The target is an ACT domain-containing protein from Eubacteriales, possibly just one domain of it. The site lies mostly on its beta strands, where hydrophobic side chains sit among polar and charged ones.

Target sequence: MYIDQISVFVENKTGRLAGIMEVLNKAGIDIRAMTIADTADFGILRMIVDDTDKAIEALKADGCTAAVTKVIAFTIPDVSGALYNVMGKIHDCGINVEYMYSVMGKVAGRADIVIRVEDVEKASKVLIDNGVTLIEKKDLCK

Starting nanobody: DVQLVESGGGLVQPGGSLRLSCAASESIEDGDFMAWYRQGPGEQRELVAVIVGLSSANYADSVKGRFTISRDNAKNMVYLLMSNLRPEDTAVYYCNRLGFGPWGQGTQVTVSS

Predicted complex (target, then binder):
Amino acid sequence: MYIDQISVFVENKTGRLAGIMEVLNKAGIDIRAMTIADTADFGILRMIVDDTDKAIEALKADGCTAAVTKVIAFTIPDVSGALYNVMGKIHDCGINVEYMYSVMGKVAGRADIVIRVEDVEKASKVLIDNGVTLIEKKDLCK
Amino acid sequence: DVQLVESGGGLVQPGGSLRLSCAASESIEDGDFMAWYRQGPGEQRELVAVIVGLSSANYADSVKGRFTISRDNAKNMVYLLMSNLRPEDTAVYYCNRLGFGPWGQGTQVTVSS
């Protein structure tokens, strides 16, 4: 089980991020989760949205450099060591996590985590086999 | 981690063309942003071109219309086709996963009038 994520190259120019938000707003897109990985020269905006196809079309029509990637979302207890244990299981199965970010879930005492891995099918199976609850797009940040 | 090796540089006359290659030690995925940077003598390293997927690309204004970035995920390769080269394009060119990880040795491009 996996979710579609949009990644957008964001030039380090005044107003570029605001322009991307305006494109999505005019297309009626609801952003479920987002993060930005930032350097001095540029950023990568990563988003999970309600209508991925509509969003990617709108962004590309505006000339954005963007693509859709597959990610896994899961929930864990917000306690010491919970994430470490999950990541250890993924690592022990030979699965490399390229990046991750946390998002605020609606359930107190739980943290929602998004990860990017090369093999979403294998990683999803590892997580399920270890009793980890995967999250569907419709449940992220609702 | 992914090791990237640049090649294809050389000495070329103004107006000439070169094709740079970047070989990746591991699979390049469609969602990976791959980039070419360059650093001229005494200058800061600058982003030249970035690609995600097969055809979604962005270019620095100074090279727009002259350079084309492309990738072949089956071969784990990223390319930079440079056309109508100018003396100001003289630099060491680096391939990178958009600023992540260590920089390679790069490949020297010299455009000599």

Numbering runs sequentially along each chain, without an antibody scheme, and every replacement was in the binder. All structures and effects on binding were computed, not measured.

## Design 1: R97H

In CDR3, R97 formed a salt bridge with target E98. Histidine was predicted to leave binding about unchanged, so the start remained the working design. H97 kept no steady contact, suggesting the bridge was dispensable.

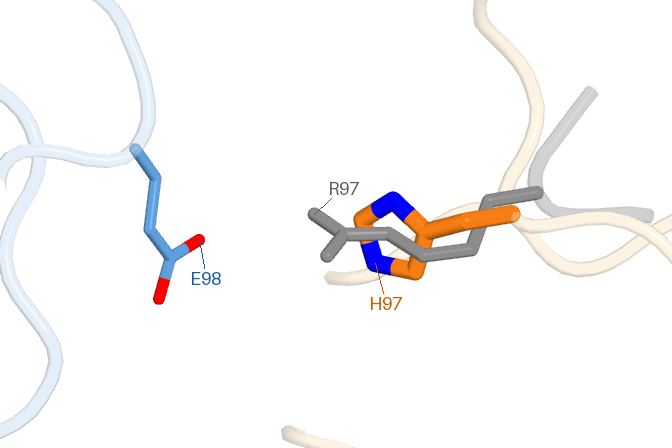
R97H near target E98, with the old side chain gray, the new one orange and target residues blue. These views use one predicted model apiece and draw its polar contacts as dashes; the text counts only contacts that most of the models share.

## Design 2: S56D+L98M

CDR2's S56 hydrogen-bonded to the target's A66 backbone, and CDR3's L98 rested against target F9, F42 and I44. Modelled binding came out level with the working design, which stayed. Both new residues preserved those contacts, probably explaining the tolerance.

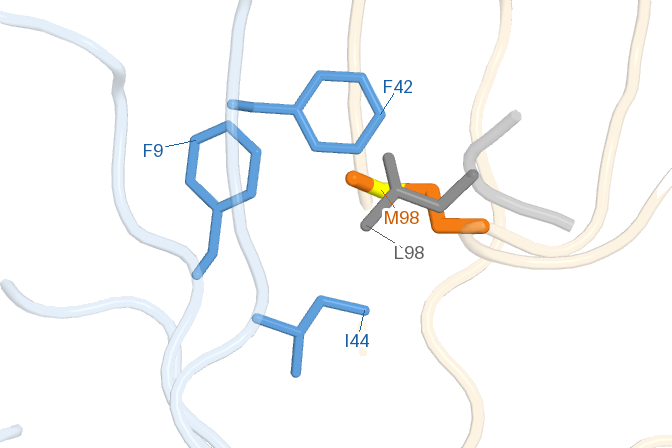
L98M beside target F9, F42 and I44.

## Design 3: V52N

V52 in CDR2 lay against target T65, A66 and A67. Calculations indicated that asparagine strongly disfavored complex formation, and it was dropped. No reliable pose emerged, but burying a polar amide there may be costly.

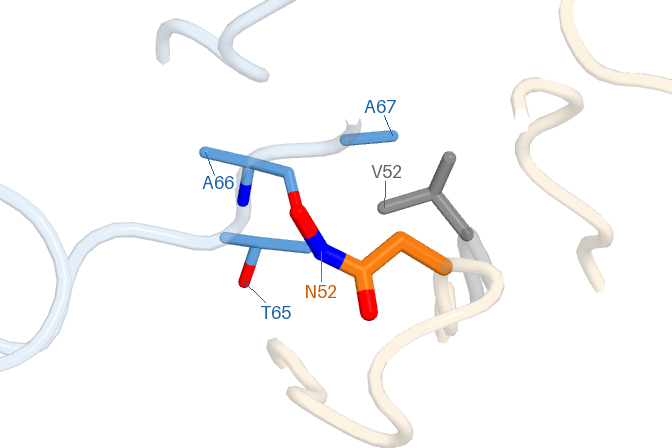
V52N beside target T65, A66 and A67.

## Design 4: V50A+S56G+F100Y

CDR2's V50 touched target F9, S56 bonded to the target backbone, and CDR3's F100 grazed target I44. The trio was predicted to make a poorer binder and was discarded. Its placement was uncertain, and no single replacement could be blamed.

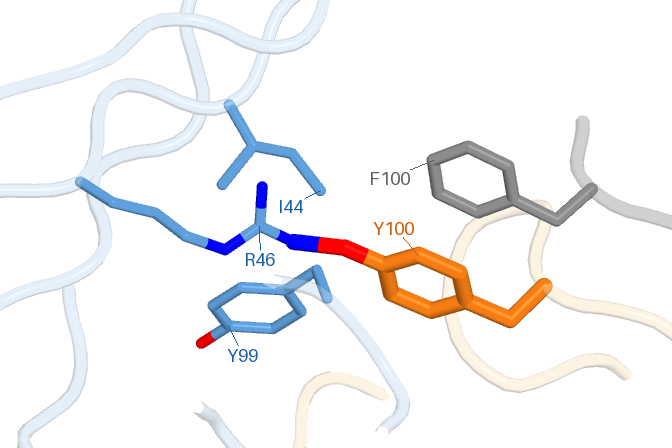
F100Y near target I44, R46 and Y99.

## Design 5: L98P+F100Y

L98 covered target F9, F42 and I44, with F100 at the patch's edge. Predicted binding matched the working design, which was retained. Proline lost target I44, while binder N58 traded target F9 for hydrogen bonds to G63 and T65, perhaps compensating.

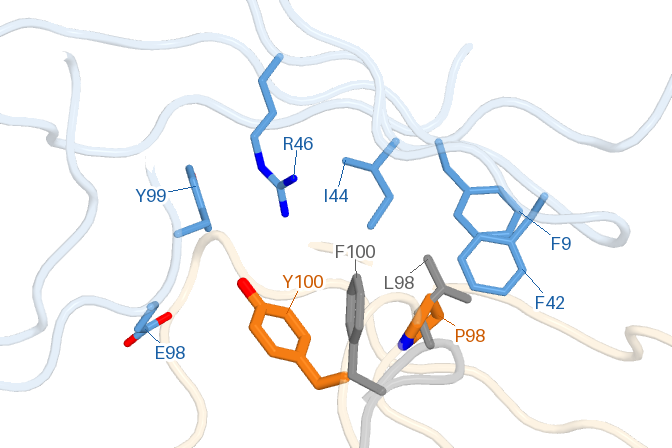
L98P+F100Y with target F9, F42, I44, R46, E98 and Y99.

## Design 6: D30N+S56I

CDR1's D30 brushed target A67, and S56 held its backbone hydrogen bond. The pair was computed to disfavor binding and was set aside. Isoleucine's side chain cannot hydrogen-bond, though without a dependable pose that explanation is tentative.

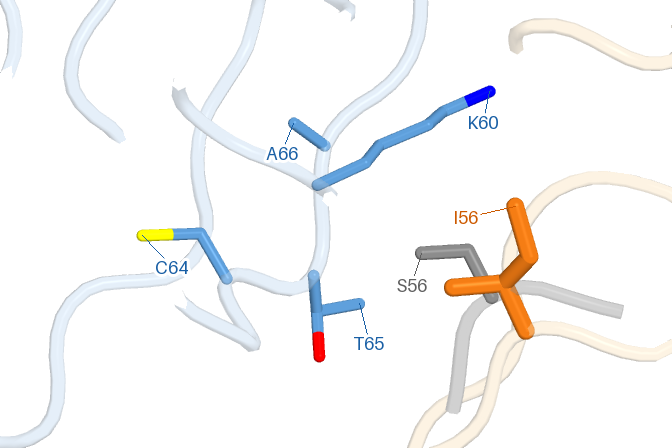
S56I near target K60, C64, T65 and A66.

## Design 7: G31S

G31 in CDR1 scarcely reached target T69. Serine was expected to leave an equivalent binder and was not adopted. It settled against T69, and binder D61 paired with target K13, so extra contacts alone did not ensure a predicted gain.

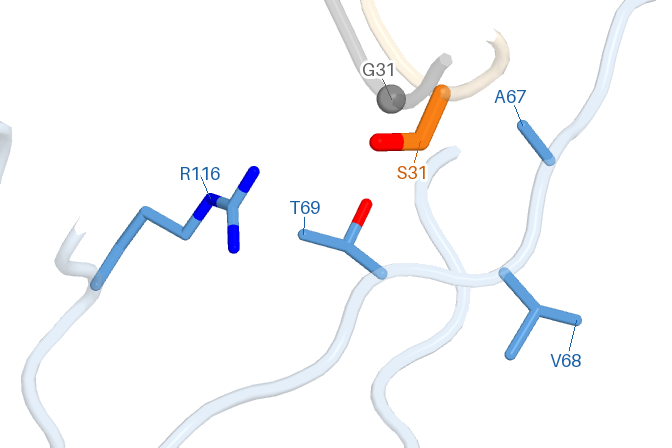
G31S near target T69 and R116.

## Design 8: F33I

CDR1's F33 spanned target S7, V8, F9 and I44. Computed binding fell relative to the working design, so phenylalanine stayed. The complex could not be placed confidently; isoleucine may cover these strands less well than a flat ring.

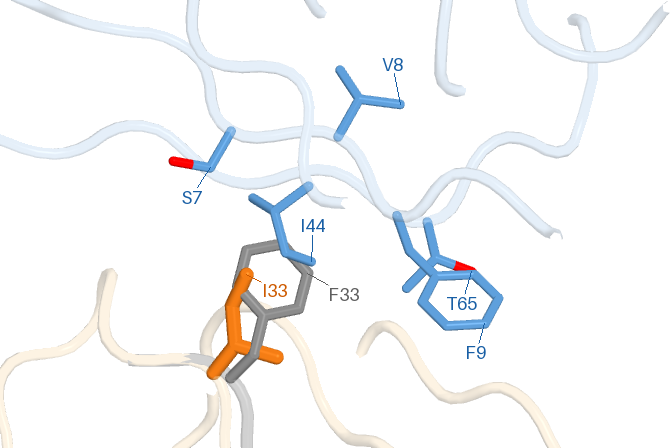
F33I beside target S7, V8, F9 and I44.

## Design 9: E29R+G31D

In CDR1, E29 formed a salt bridge with target R116, while G31 skimmed target T69. Calculations indicated that the pair strongly favored complex formation, and it became the working design.

D31 took over the bridge to target R116 and hydrogen-bonded to T69. R29 displaced binder R97 as the partner of target E98, despite lying near the positive R116. Binder D32 also no longer sat close to the like-charged E98. Better charge matching probably helped, though neither replacement was tested alone.

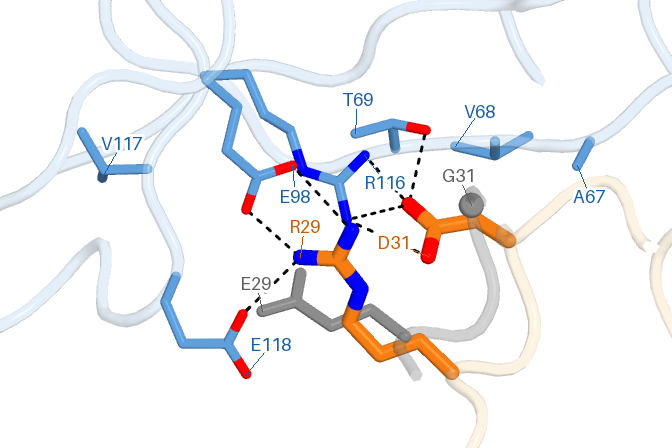
E29R+G31D with target T69, E98 and R116.

## Design 10: S55D+S56N+G99L

CDR2's S55 and CDR3's G99 had no steady partners, while S56 bonded to the backbone of target C64 and A66. The combination was predicted to make a better binder and was carried forward.

L99 reached target A37, F42 and I44, N56 kept the A66 bond, and D55 remained unengaged. Covering more hydrophobic surface is a plausible reason, although leucine's share was not isolated.

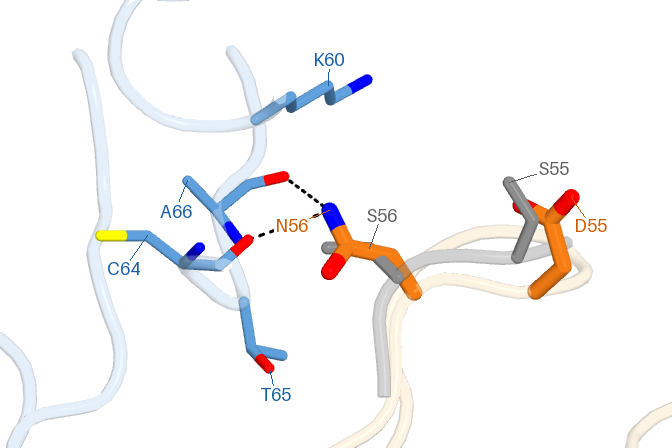
S55D+S56N near target K60, C64, T65 and A66.

## Design 11: R29L+D31N

R29 and D31 paired with target E98 and R116, respectively. Modelled binding showed a loss, so both charges were kept. L29 had no lasting contact, N31 bonded to the target's V68 backbone, and binder F33 shifted off target F9. Losing both bridges probably loosened the loop's hold.

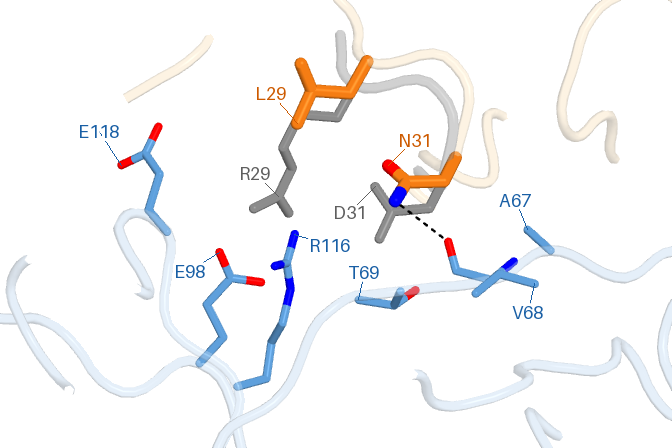
R29L+D31N with target V68, T69, E98 and R116.

## Design 12: D31Q+L99I

D31 engaged target T69 and R116, and L99 covered target A37, F42 and I44. In the calculations, the pair heavily disfavored the complex and was rejected. Q31 made only glancing contacts and I99 lost A37, suggesting that charge, shape or both mattered.

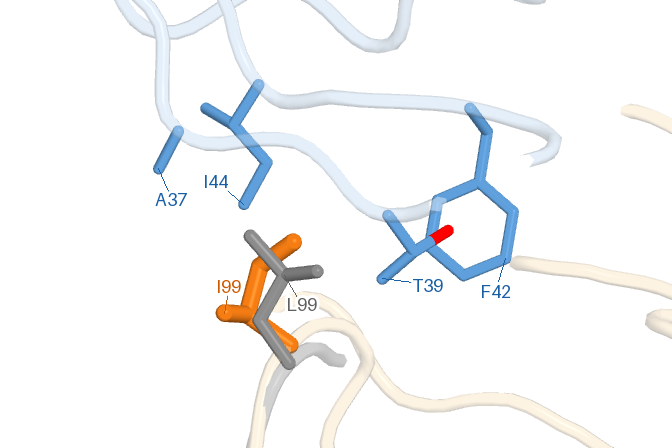
L99I beside target A37, T39, F42 and I44.

## Design 13: A57P

The backbone of CDR2's A57 hydrogen-bonded to target T65. Proline was predicted to improve the binder and joined the working design.

That bond disappeared, but binder D55 gained a salt bridge with target K60, and binder N56 moved from target A66 toward G63 and the K60 backbone. Proline restricts backbone geometry, so it may have helped by repositioning its neighbors.

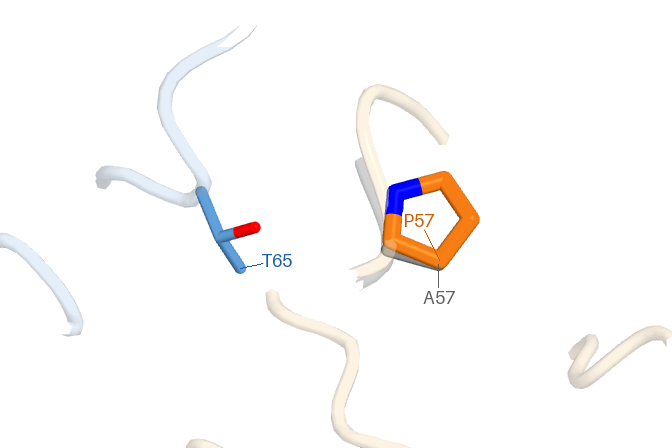
A57P beside target T65.

## Design 14: V52Y

V52 still sat against target T65, A66 and A67. Predicted binding dropped sharply with tyrosine, so valine remained. Y52 lost T65, binder F33 lost target V8 and F9, and binder D31 lost its hydrogen bond to target T69. The bulky ring probably pushed the interface out of alignment.

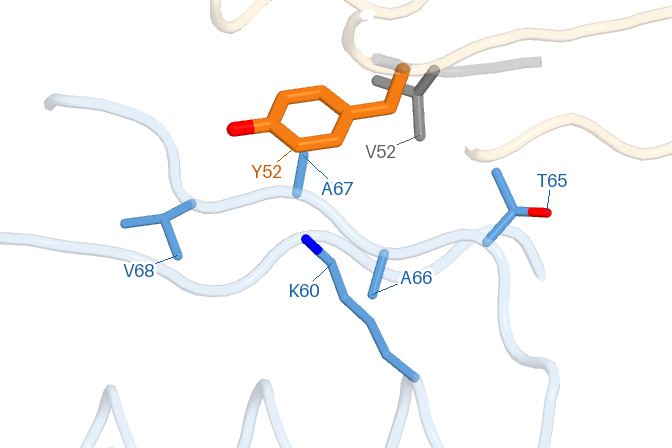
V52Y beside target T65, A66 and A67.

## Design 15: V52F+P57L+L98F

V52 contacted target T65 through A67, P57 grazed target T65, and L98 lay on the hydrophobic patch. Calculations weighed strongly against this complex, and the working design stood. No trustworthy pose resulted; crowding at binder position 52 would echo the tyrosine result, but any of the three could have contributed.

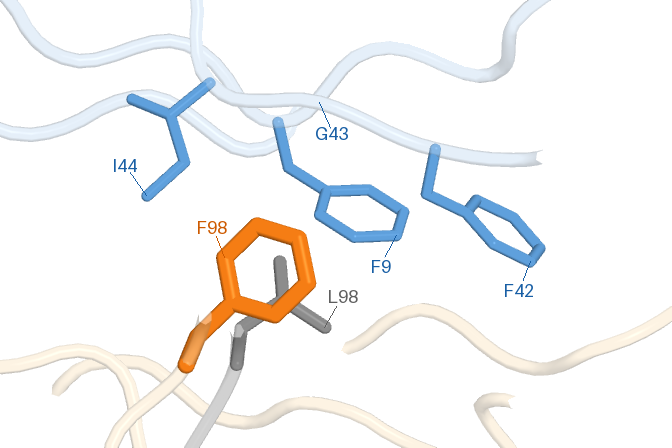
L98F beside target F9, F42 and I44.

## Design 16: D31T+F33N

D31 bridged to target R116, while F33 covered the strands around target F9. The pair was predicted to give a much poorer binder and was abandoned. Its pose was unresolved, but removing both a charge and a ring plausibly weakened two anchors.

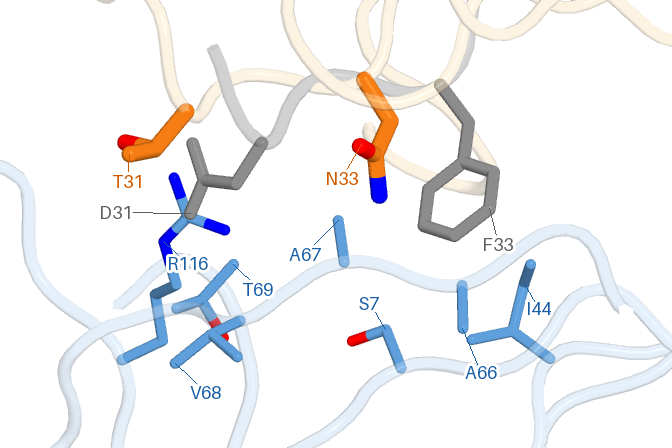
D31T+F33N with target S7, I44, T69 and R116.

## Design 17: L98V

L98 touched target F9, F42 and I44. Computed binding with valine was on par with the working design, which kept leucine. V98 lost F9, perhaps affordably because other binder residues also covered it.

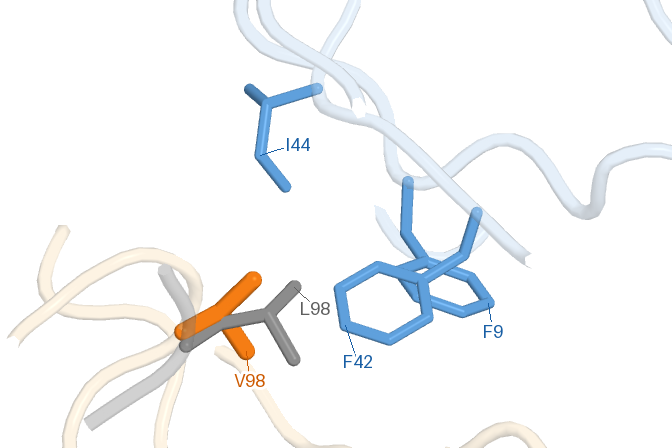
L98V beside target F9, F42 and I44.

## Design 18: R29E+N56S

R29 paired with target E98, and N56 hydrogen-bonded to target K60, C64 and T65. Calculations indicated that restoring both starting residues disfavored binding, so neither was restored. E29 found no stable partner and S56 kept only the T65 bond; either loss could explain the decline.

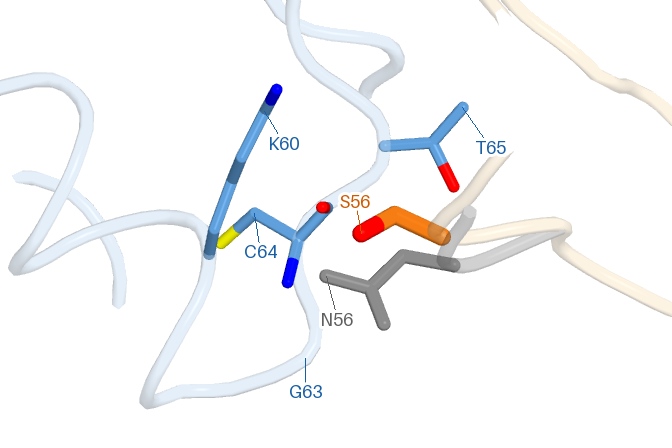
N56S near target K60, G63, C64 and T65.

## What this target wants

The best overall was design 13, carrying E29R+G31D+S55D+S56N+A57P+G99L. Its interface was confidently modelled, and it was predicted to bind far better than the start.

Final sequence: DVQLVESGGGLVQPGGSLRLSCAASESIRDDDFMAWYRQGPGEQRELVAVIVGLDNPNYADSVKGRFTISRDNAKNMVYLLMSNLRPEDTAVYYCNRLLFGPWGQGTQVTVSS

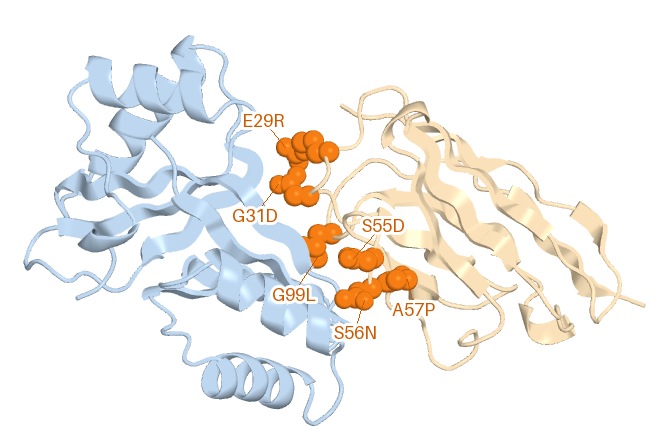
The final complex, with the target pale blue, the binder pale orange and changed side chains as orange spheres.

The predictions favor hydrophobic cover over target F9, F42 and I44, provided by the binder's aromatic F33 and leucines 98 and 99, with support from Y37, L47 and V50. Binder position 98 tolerated methionine, proline and valine, whereas position 52 appeared to need something small and nonpolar like valine.

Around that core, they favor complementary charges: binder R29, D31, D55 and D61 facing target E98, R116, K60 and K13, respectively. In CDR2, they favor an asparagine at 56 bonding to the target backbone, followed by proline. They argue against polar or bulky residues at 52, losing the ring at 33, and giving up the charge pairing at 29 and 31.